Student: The target is the ribonuclease P protein component from a Deltaproteobacteria bacterium: MASHDGLKCRKTLGKRERIHLERDFRRIFREGKRVHTAFFTVVLCPNSLGFRRVAVVVPKKVGKAVKRNRIKRLIREFFRLNKCRLKPSTDYIFVGHRGAEGLGYRQLEEILGVLFER

The starting design is a 68-residue minibinder: MKIDLSKYEVDEAKVDEKSPYIGFKDKKGEPAFFLFIDADGNILFKPLKDAEEFYDAKLNDNGEIELE

Predicted complex (target, then binder):
Amino acid sequence: MASHDGLKCRKTLGKRERIHLERDFRRIFREGKRVHTAFFTVVLCPNSLGFRRVAVVVPKKVGKAVKRNRIKRLIREFFRLNKCRLKPSTDYIFVGHRGAEGLGYRQLEEILGVLFER
Amino acid sequence: MKIDLSKYEVDEAKVDEKSPYIGFKDKKGEPAFFLFIDADGNILFKPLKDAEEFYDAKLNDNGEIELE
């Protein structure tokens, strides 16, 4: 049986799916649940938008800009590819820690898989 | 750079065993920045106006917040 409910998980990441506003960062960090992993603290906060949003914070002490941008890209790819397995209507902020610069995508997906709903 | 905390008041705080949040307001009552302590104990500083970046911070021996 094919699904006909109209549910579509697009593996894209548009501008509206990114967290931009200062008040949103403030709300999420203030009220969000923390999920601690080996190389990331993930802050999750419900929203009322009907879709997930993401931001990635990699502090300068983690590494040079090239390394930090790579980590951000890997996390955005994780989110883009797996967002339909994450809790719906939720904002996600990924905070990278020292050591994250050494991860490949598969390792990162394995670590962040704790976020998958179930 | 050093942040003179005497020019701000704590606006709000969330006590969390591993990752607390502390928000600060200016003397006009406007939110100015917040601090987030990550799981490794590092201080993340986020200005709430005109900046997209988060800064590393530390507490110096004088009790001041220093941005890195």

Where does it sit?

Tutor: Its strands and loops lie across the target's F25, F29 and V57, a hydrophobic patch bordered by the basic R26, R30, R34, K60 and K61. Every structure and outcome here comes from prediction, with nothing measured in an assay. Each round mutates the baseline, meaning the best binder so far.

Student: Do K14R and A51G compromise recognition of the target?

Tutor: No, predicted recognition improves. On the binder's first strand, K14 merely sits near the target's like-charged R34. Arginine, with more hydrogen-bond donors, keeps that neighbor but packs against it and bonds to the target backbone at R30, E31 and G32. Loop residue 51 goes from grazing the target's E22 to a backbone hydrogen bond with it. Either could help, and both enter the baseline.

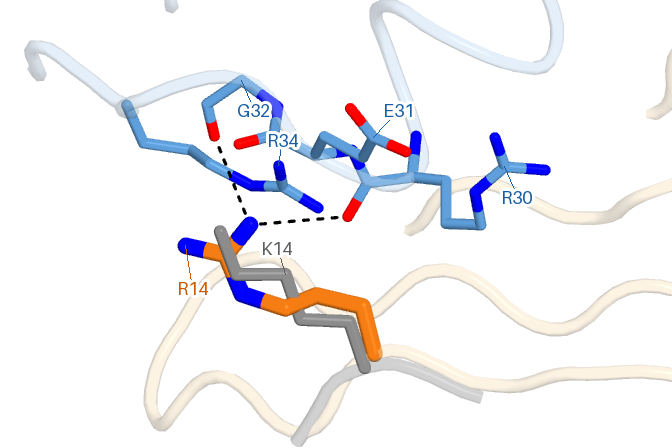
K14R beside target R30, E31, G32 and R34, with the old side chain gray, the new one orange and target residues blue. The close-ups each come from a single predicted structure, whose polar contacts are dashed; the text counts only contacts that most of the models share.

Student: With R14E and F54P, is affinity lost or gained against that baseline?

Tutor: Much of the predicted affinity is lost, and no reliable pose emerges. Glutamate cannot donate arginine's hydrogen bonds, while proline removes a loop ring that covers the target's F25, F29 and V57. Either loss might suffice.

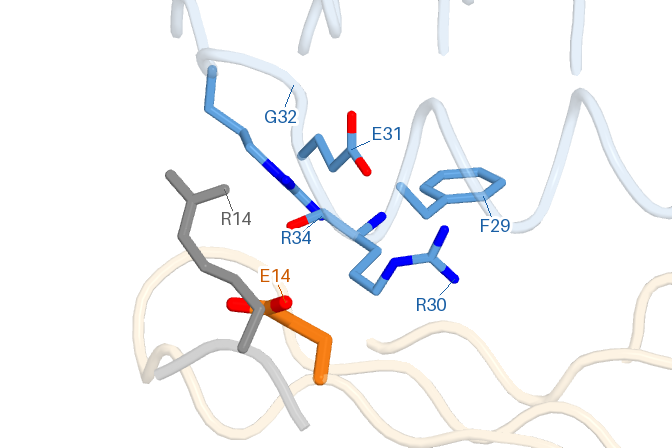
R14E with target F29, R30, E31, G32 and R34.

Student: Good or bad for binding: E12Y with F34V?

Tutor: Very bad, in prediction, leaving the binder's placement uncertain. The binder's E12, on strand one, forms salt bridges with target R26 and R30, and its F34, on strand three, rests against target F25, R26 and F29. The pair gives up both charge pairing and hydrophobic bulk.

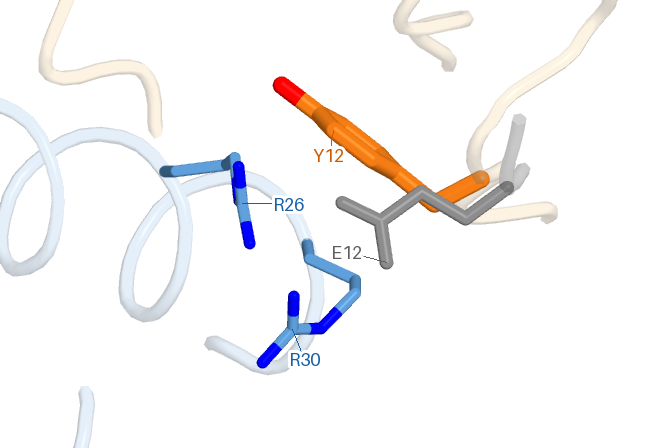
E12Y near target R26 and R30, with the variant laid onto the earlier pose.

Student: By your best estimate, does F54Y strengthen, weaken or preserve binding?

Tutor: It weakens it greatly, by this estimate. Tyrosine still touches the target's F25, F29 and V57, though the binder's F34 loses F25. That hardly explains so large a drop, but the added hydroxyl may be poorly accommodated in this nonpolar patch.

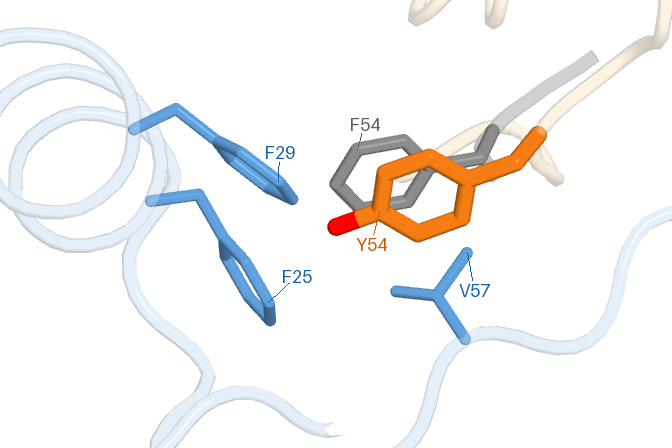
F54Y against target F25, F29 and V57.

Student: Are E52Y and E68Q likely to be harmful?

Tutor: No, they are predicted to be about neutral. Loop residue 52 brushes the target's E22, and as tyrosine also F25. The terminal residue 68 gives up a faint contact with target K60. Little seems at stake in this pose, and the baseline stays.

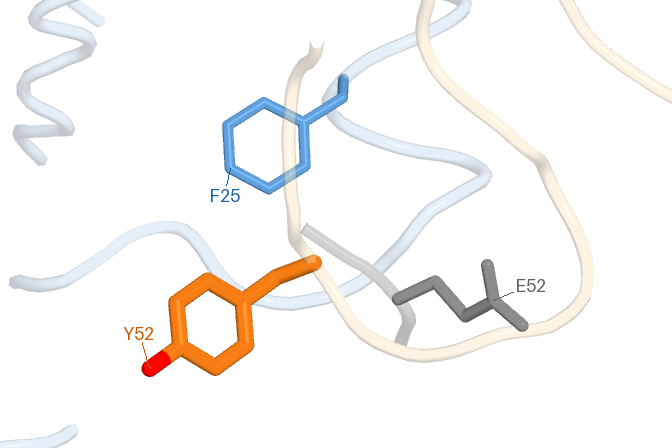
E52Y near target F25.

Student: Does P20D with F36I compromise recognition?

Tutor: Yes, severely, according to the prediction, which finds no dependable pose. The binder's loop P20 only skims target R34, but its F36, on strand three, contacts target F29, T41 and V43. Aspartate may loosen the loop, or isoleucine's branching near the backbone may fit badly.

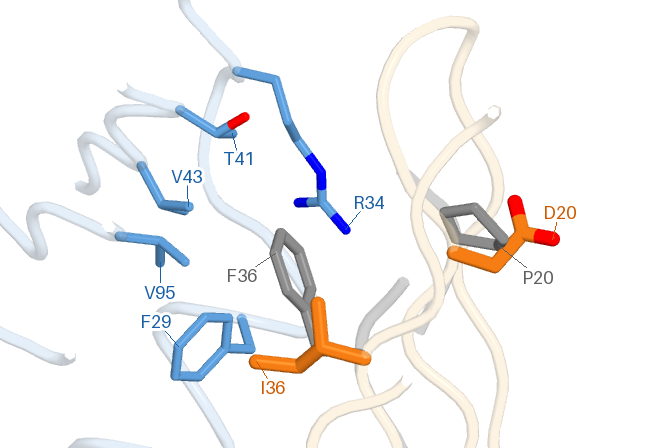
F36I and P20D laid onto the earlier pose, with target F29, R34, T41, V43 and V95.

Student: And does F36L alone lose or gain affinity?

Tutor: It gains predicted affinity and joins the baseline. Leucine keeps the target's F29 but lets go of T41 and V43, and the pose shifts. The binder's D16 now hydrogen-bonds to target H36, its D38 pairs with target K61, and its K46 reaches target F25, while some contacts disappear, including its E12 bridge to target R26. The smaller side chain may let the binder settle better.

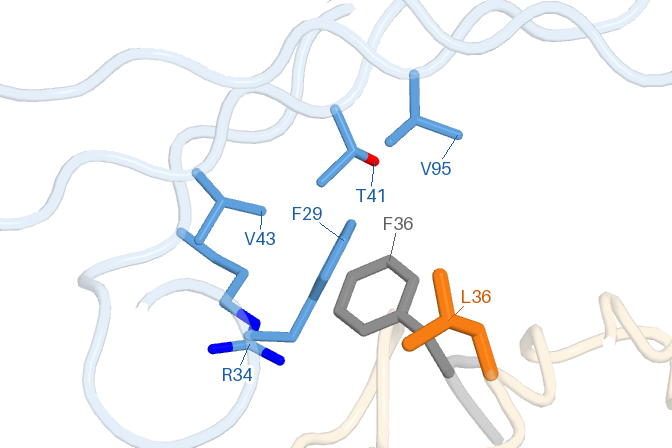
F36L with target F29, R34, T41, V43 and V95.

Student: Are D38T and K46H good or bad for binding?

Tutor: Good, as modelled, and both are kept. On strand three, threonine gives up the bridge to target K61 and just grazes V95. On strand four, residue 46 moves from target F25 to E22. The binder's D40 also gains target H97 and a hydrogen bond to the backbone of R98. The benefit may come from this rearrangement, but neither mutation can be credited alone.

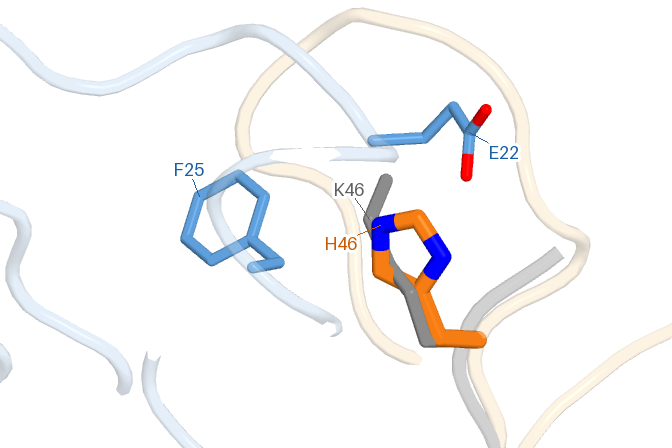
K46H beside target E22 and F25.

Student: What is your estimate for R14W with F34Y: stronger, weaker or preserved binding?

Tutor: Far weaker, by this estimate. Tryptophan still leans on target R30 but loses the hydrogen bonds to the backbone of R30 through G32. Tyrosine retains target R26 but leaves F25 and F29. Polar anchoring and hydrophobic packing suffer together, so the blame cannot be divided.

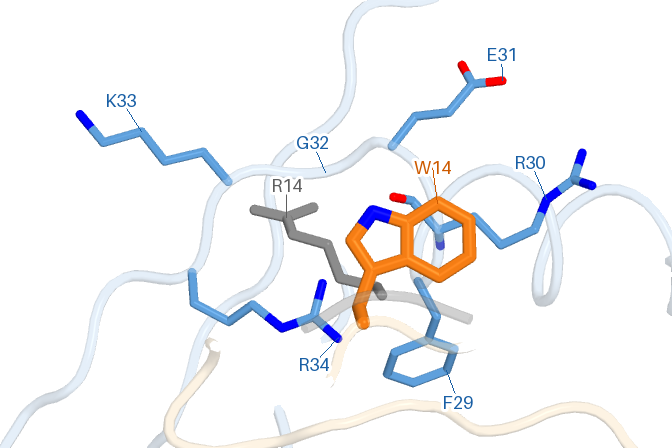
R14W with target F29 through R34.

Student: Is Y21K with E68D likely to do harm?

Tutor: Yes, great harm is predicted, with no trustworthy pose. The binder's Y21, on strand two, lies against target R26, F29 and R30, so lysine would replace a ring with a positive charge among arginines. Aspartate shortens residue 68, which in this baseline forms a salt bridge with target K60.

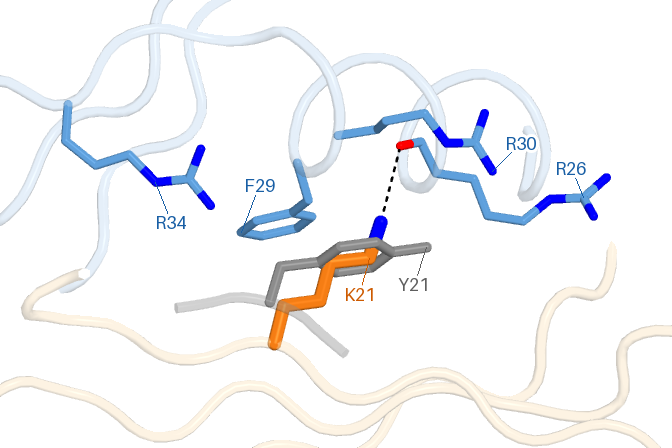
Y21K with target R26, F29, R30 and R34.

Student: Is recognition compromised by H46Y and D50V?

Tutor: Yes, predicted recognition declines. Tyrosine keeps target E22 and adds F25, but valine loses the loop aspartate's contact with target L21 and its hydrogen bond to the backbone of E22. The binder's G51 and E52 also lose their bonds to target H20 and R76. Releasing this loop plausibly outweighs the added packing.

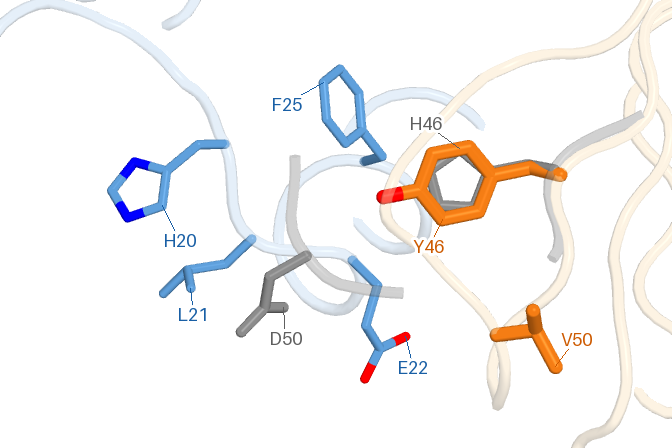
H46Y and D50V with target H20, L21, E22 and F25.

Student: Does Y21M with H46Y lose or gain affinity?

Tutor: It loses heavily, in prediction. Methionine keeps target F29 and R30 but not R26, and tyrosine again touches E22 and F25. The binder's D11 and E12 gain bridges to target R26, yet its D50 and G51 release target H20 through E22. Since D50 is unchanged here, H46Y may itself disturb that loop, though losing the ring at 21 could also matter.

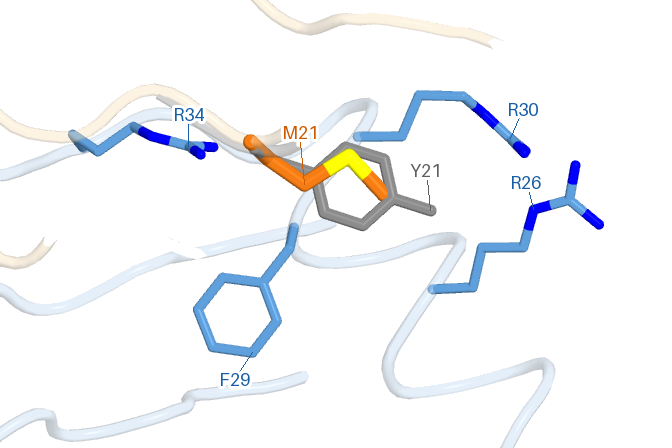
Y21M with target R26, F29, R30 and R34.

Student: Good or bad: K18T with E52A?

Tutor: Very bad for predicted binding. Loop residue 18 trades packing on target H36 for a hydrogen bond to it. Alanine removes the salt bridges that the binder's E52 now makes with target R18 and R76, and the nearby D50 loses its hold too. Position 52 tolerated tyrosine when those bridges were absent, so its value may depend on the pose, although K18T could contribute.

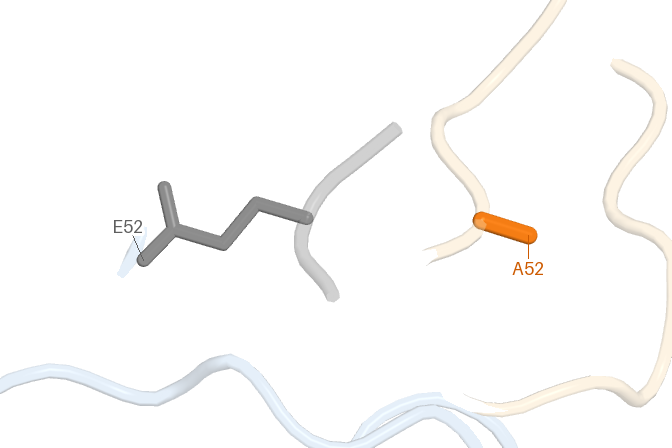
E52A with the old binder laid onto the new pose, and no target residue close enough to draw.

Student: Would you estimate that D40I and D56L strengthen, weaken or preserve binding?

Tutor: They weaken it sharply, by this estimate, and no convincing pose remains. The binder's loop D40 bonds to the target backbone at R98, while its D56, on strand five, does so at K60 and K61. Hydrocarbon side chains cannot accept hydrogen bonds or complement these basic surroundings.

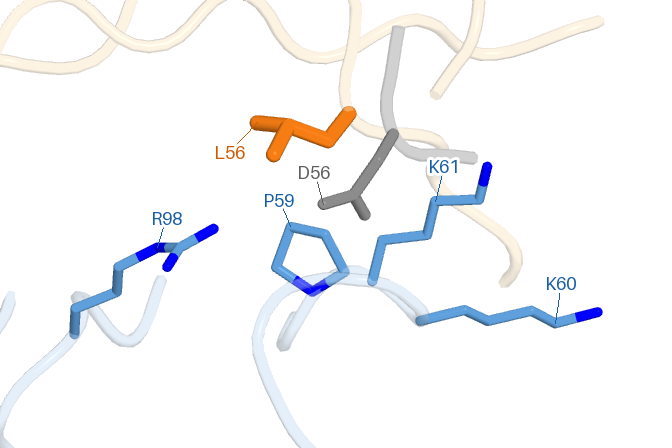
D56L with target P59, K60, K61 and R98.

Student: Is L44K likely to be harmful?

Tutor: Yes, it is predicted to be very harmful, with no reliable placement. The binder's L44, on strand four, sits against target P59. Lysine probably forces a charge into a nonpolar contact, close to the target's own K60 and K61.

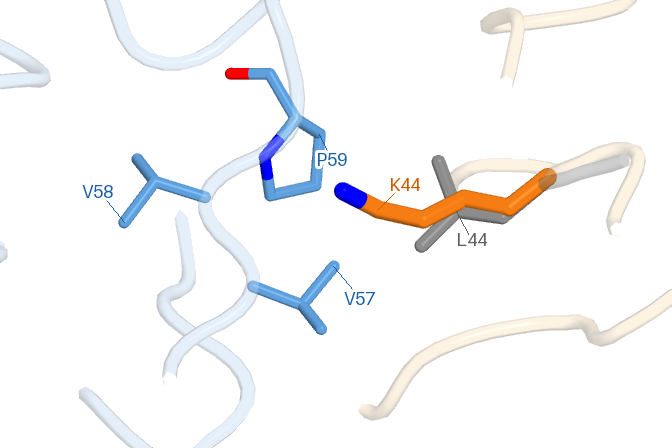
L44K laid onto the earlier pose, with target V57, V58 and P59.

Student: Does E68D by itself compromise recognition?

Tutor: No, predicted recognition is essentially unaffected, and the baseline stands. The shorter acid loses the salt bridge and barely reaches target K60, so that bridge seems dispensable. This points to Y21K as the main problem in their shared round.

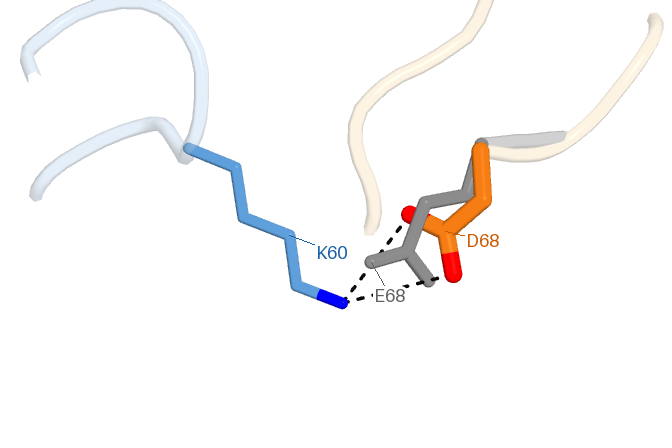
E68D near target K60.

Student: Is affinity lost or gained with P20W?

Tutor: Predicted affinity is lost. Proline only skims target R34, and tryptophan finds no steady partner. Despite new contacts elsewhere, the binder's neighboring S19 loses its backbone hydrogen bond to target R34, and its Y21 leaves target R26. Proline may serve by shaping the loop for its neighbors.

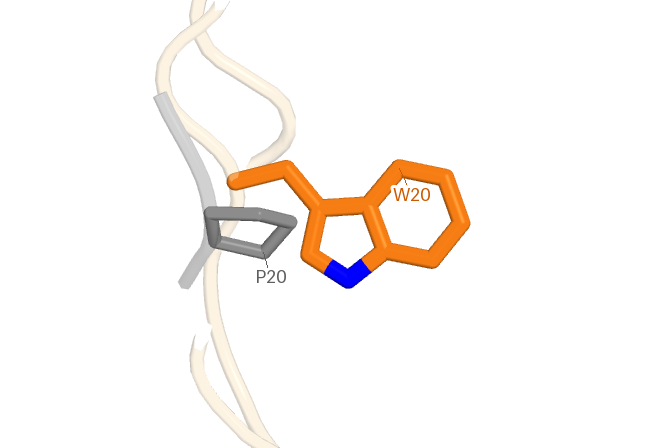
P20W, with no target residue close enough to draw.

Student: Is H46Y with A57D good or bad for binding?

Tutor: Very bad, as computed, with the pose left unresolved. The binder's H46 contacts target E22, while its A57, on strand five, hardly touches target K61. Aspartate might disrupt that strand, but the contacts do not settle it. Every variant carrying H46Y fares worse, always alongside another mutation.

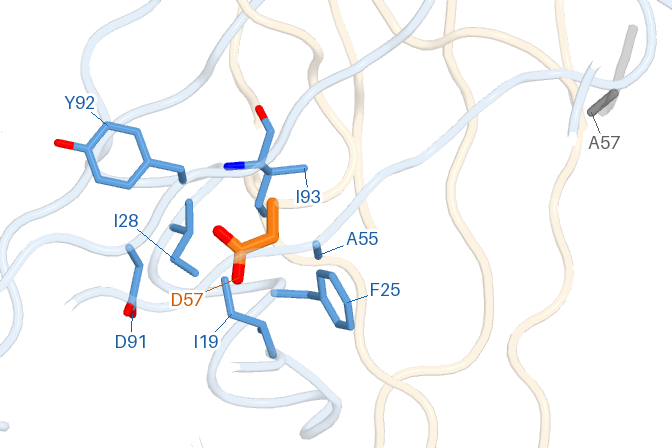
A57D laid onto the earlier pose, with target residues including I19, F25, I28 and Y92.

Student: Which design comes out best overall?

Tutor: The one carrying K14R, F36L, D38T, K46H and A51G, with a confidently modelled interface and far better predicted binding than the start.

Its sequence is: MKIDLSKYEVDEARVDEKSPYIGFKDKKGEPAFFLLITADGNILFHPLKDGEEFYDAKLNDNGEIELE

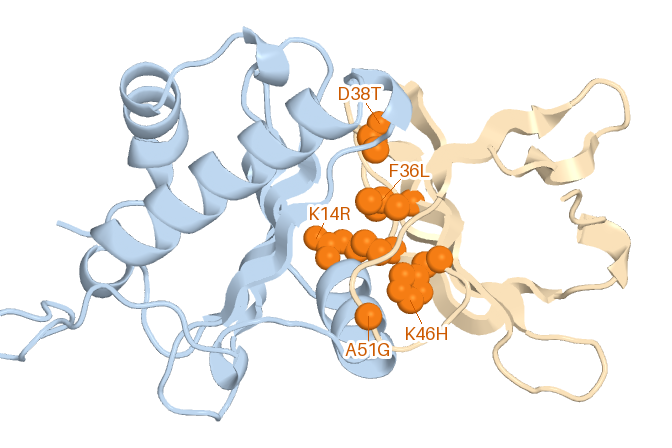
The final complex, with the target pale blue, the binder pale orange and side chains that differ from the start as orange spheres.

Student: So what does this target want from a binder?

Tutor: The predictions favor a hydrophobic center over the target's F25, F29, V57 and P59. The binder supplies it with phenylalanines at 34 and 54, leucines at 36 and 44, and a tyrosine at 21 that also lies against the target's arginines.

Around that center, they favor hydrogen bonds to the target's backbone, from the binder's R14, S19, D40, D50, G51 and D56, and glutamates at 12 and 52 facing target arginines. Proline at 20 seems useful for loop shape, and histidine at 46 is the best-supported choice beside target E22. Many of these preferences rest on paired mutations and so are tentative.

The clearest things to avoid are a hydroxyl on the ring at 54, lysine at 21 or 44, and tryptophan at 20. Stripping the acids that anchor the rim also looks costly, whereas the salt bridge from position 68 appears optional.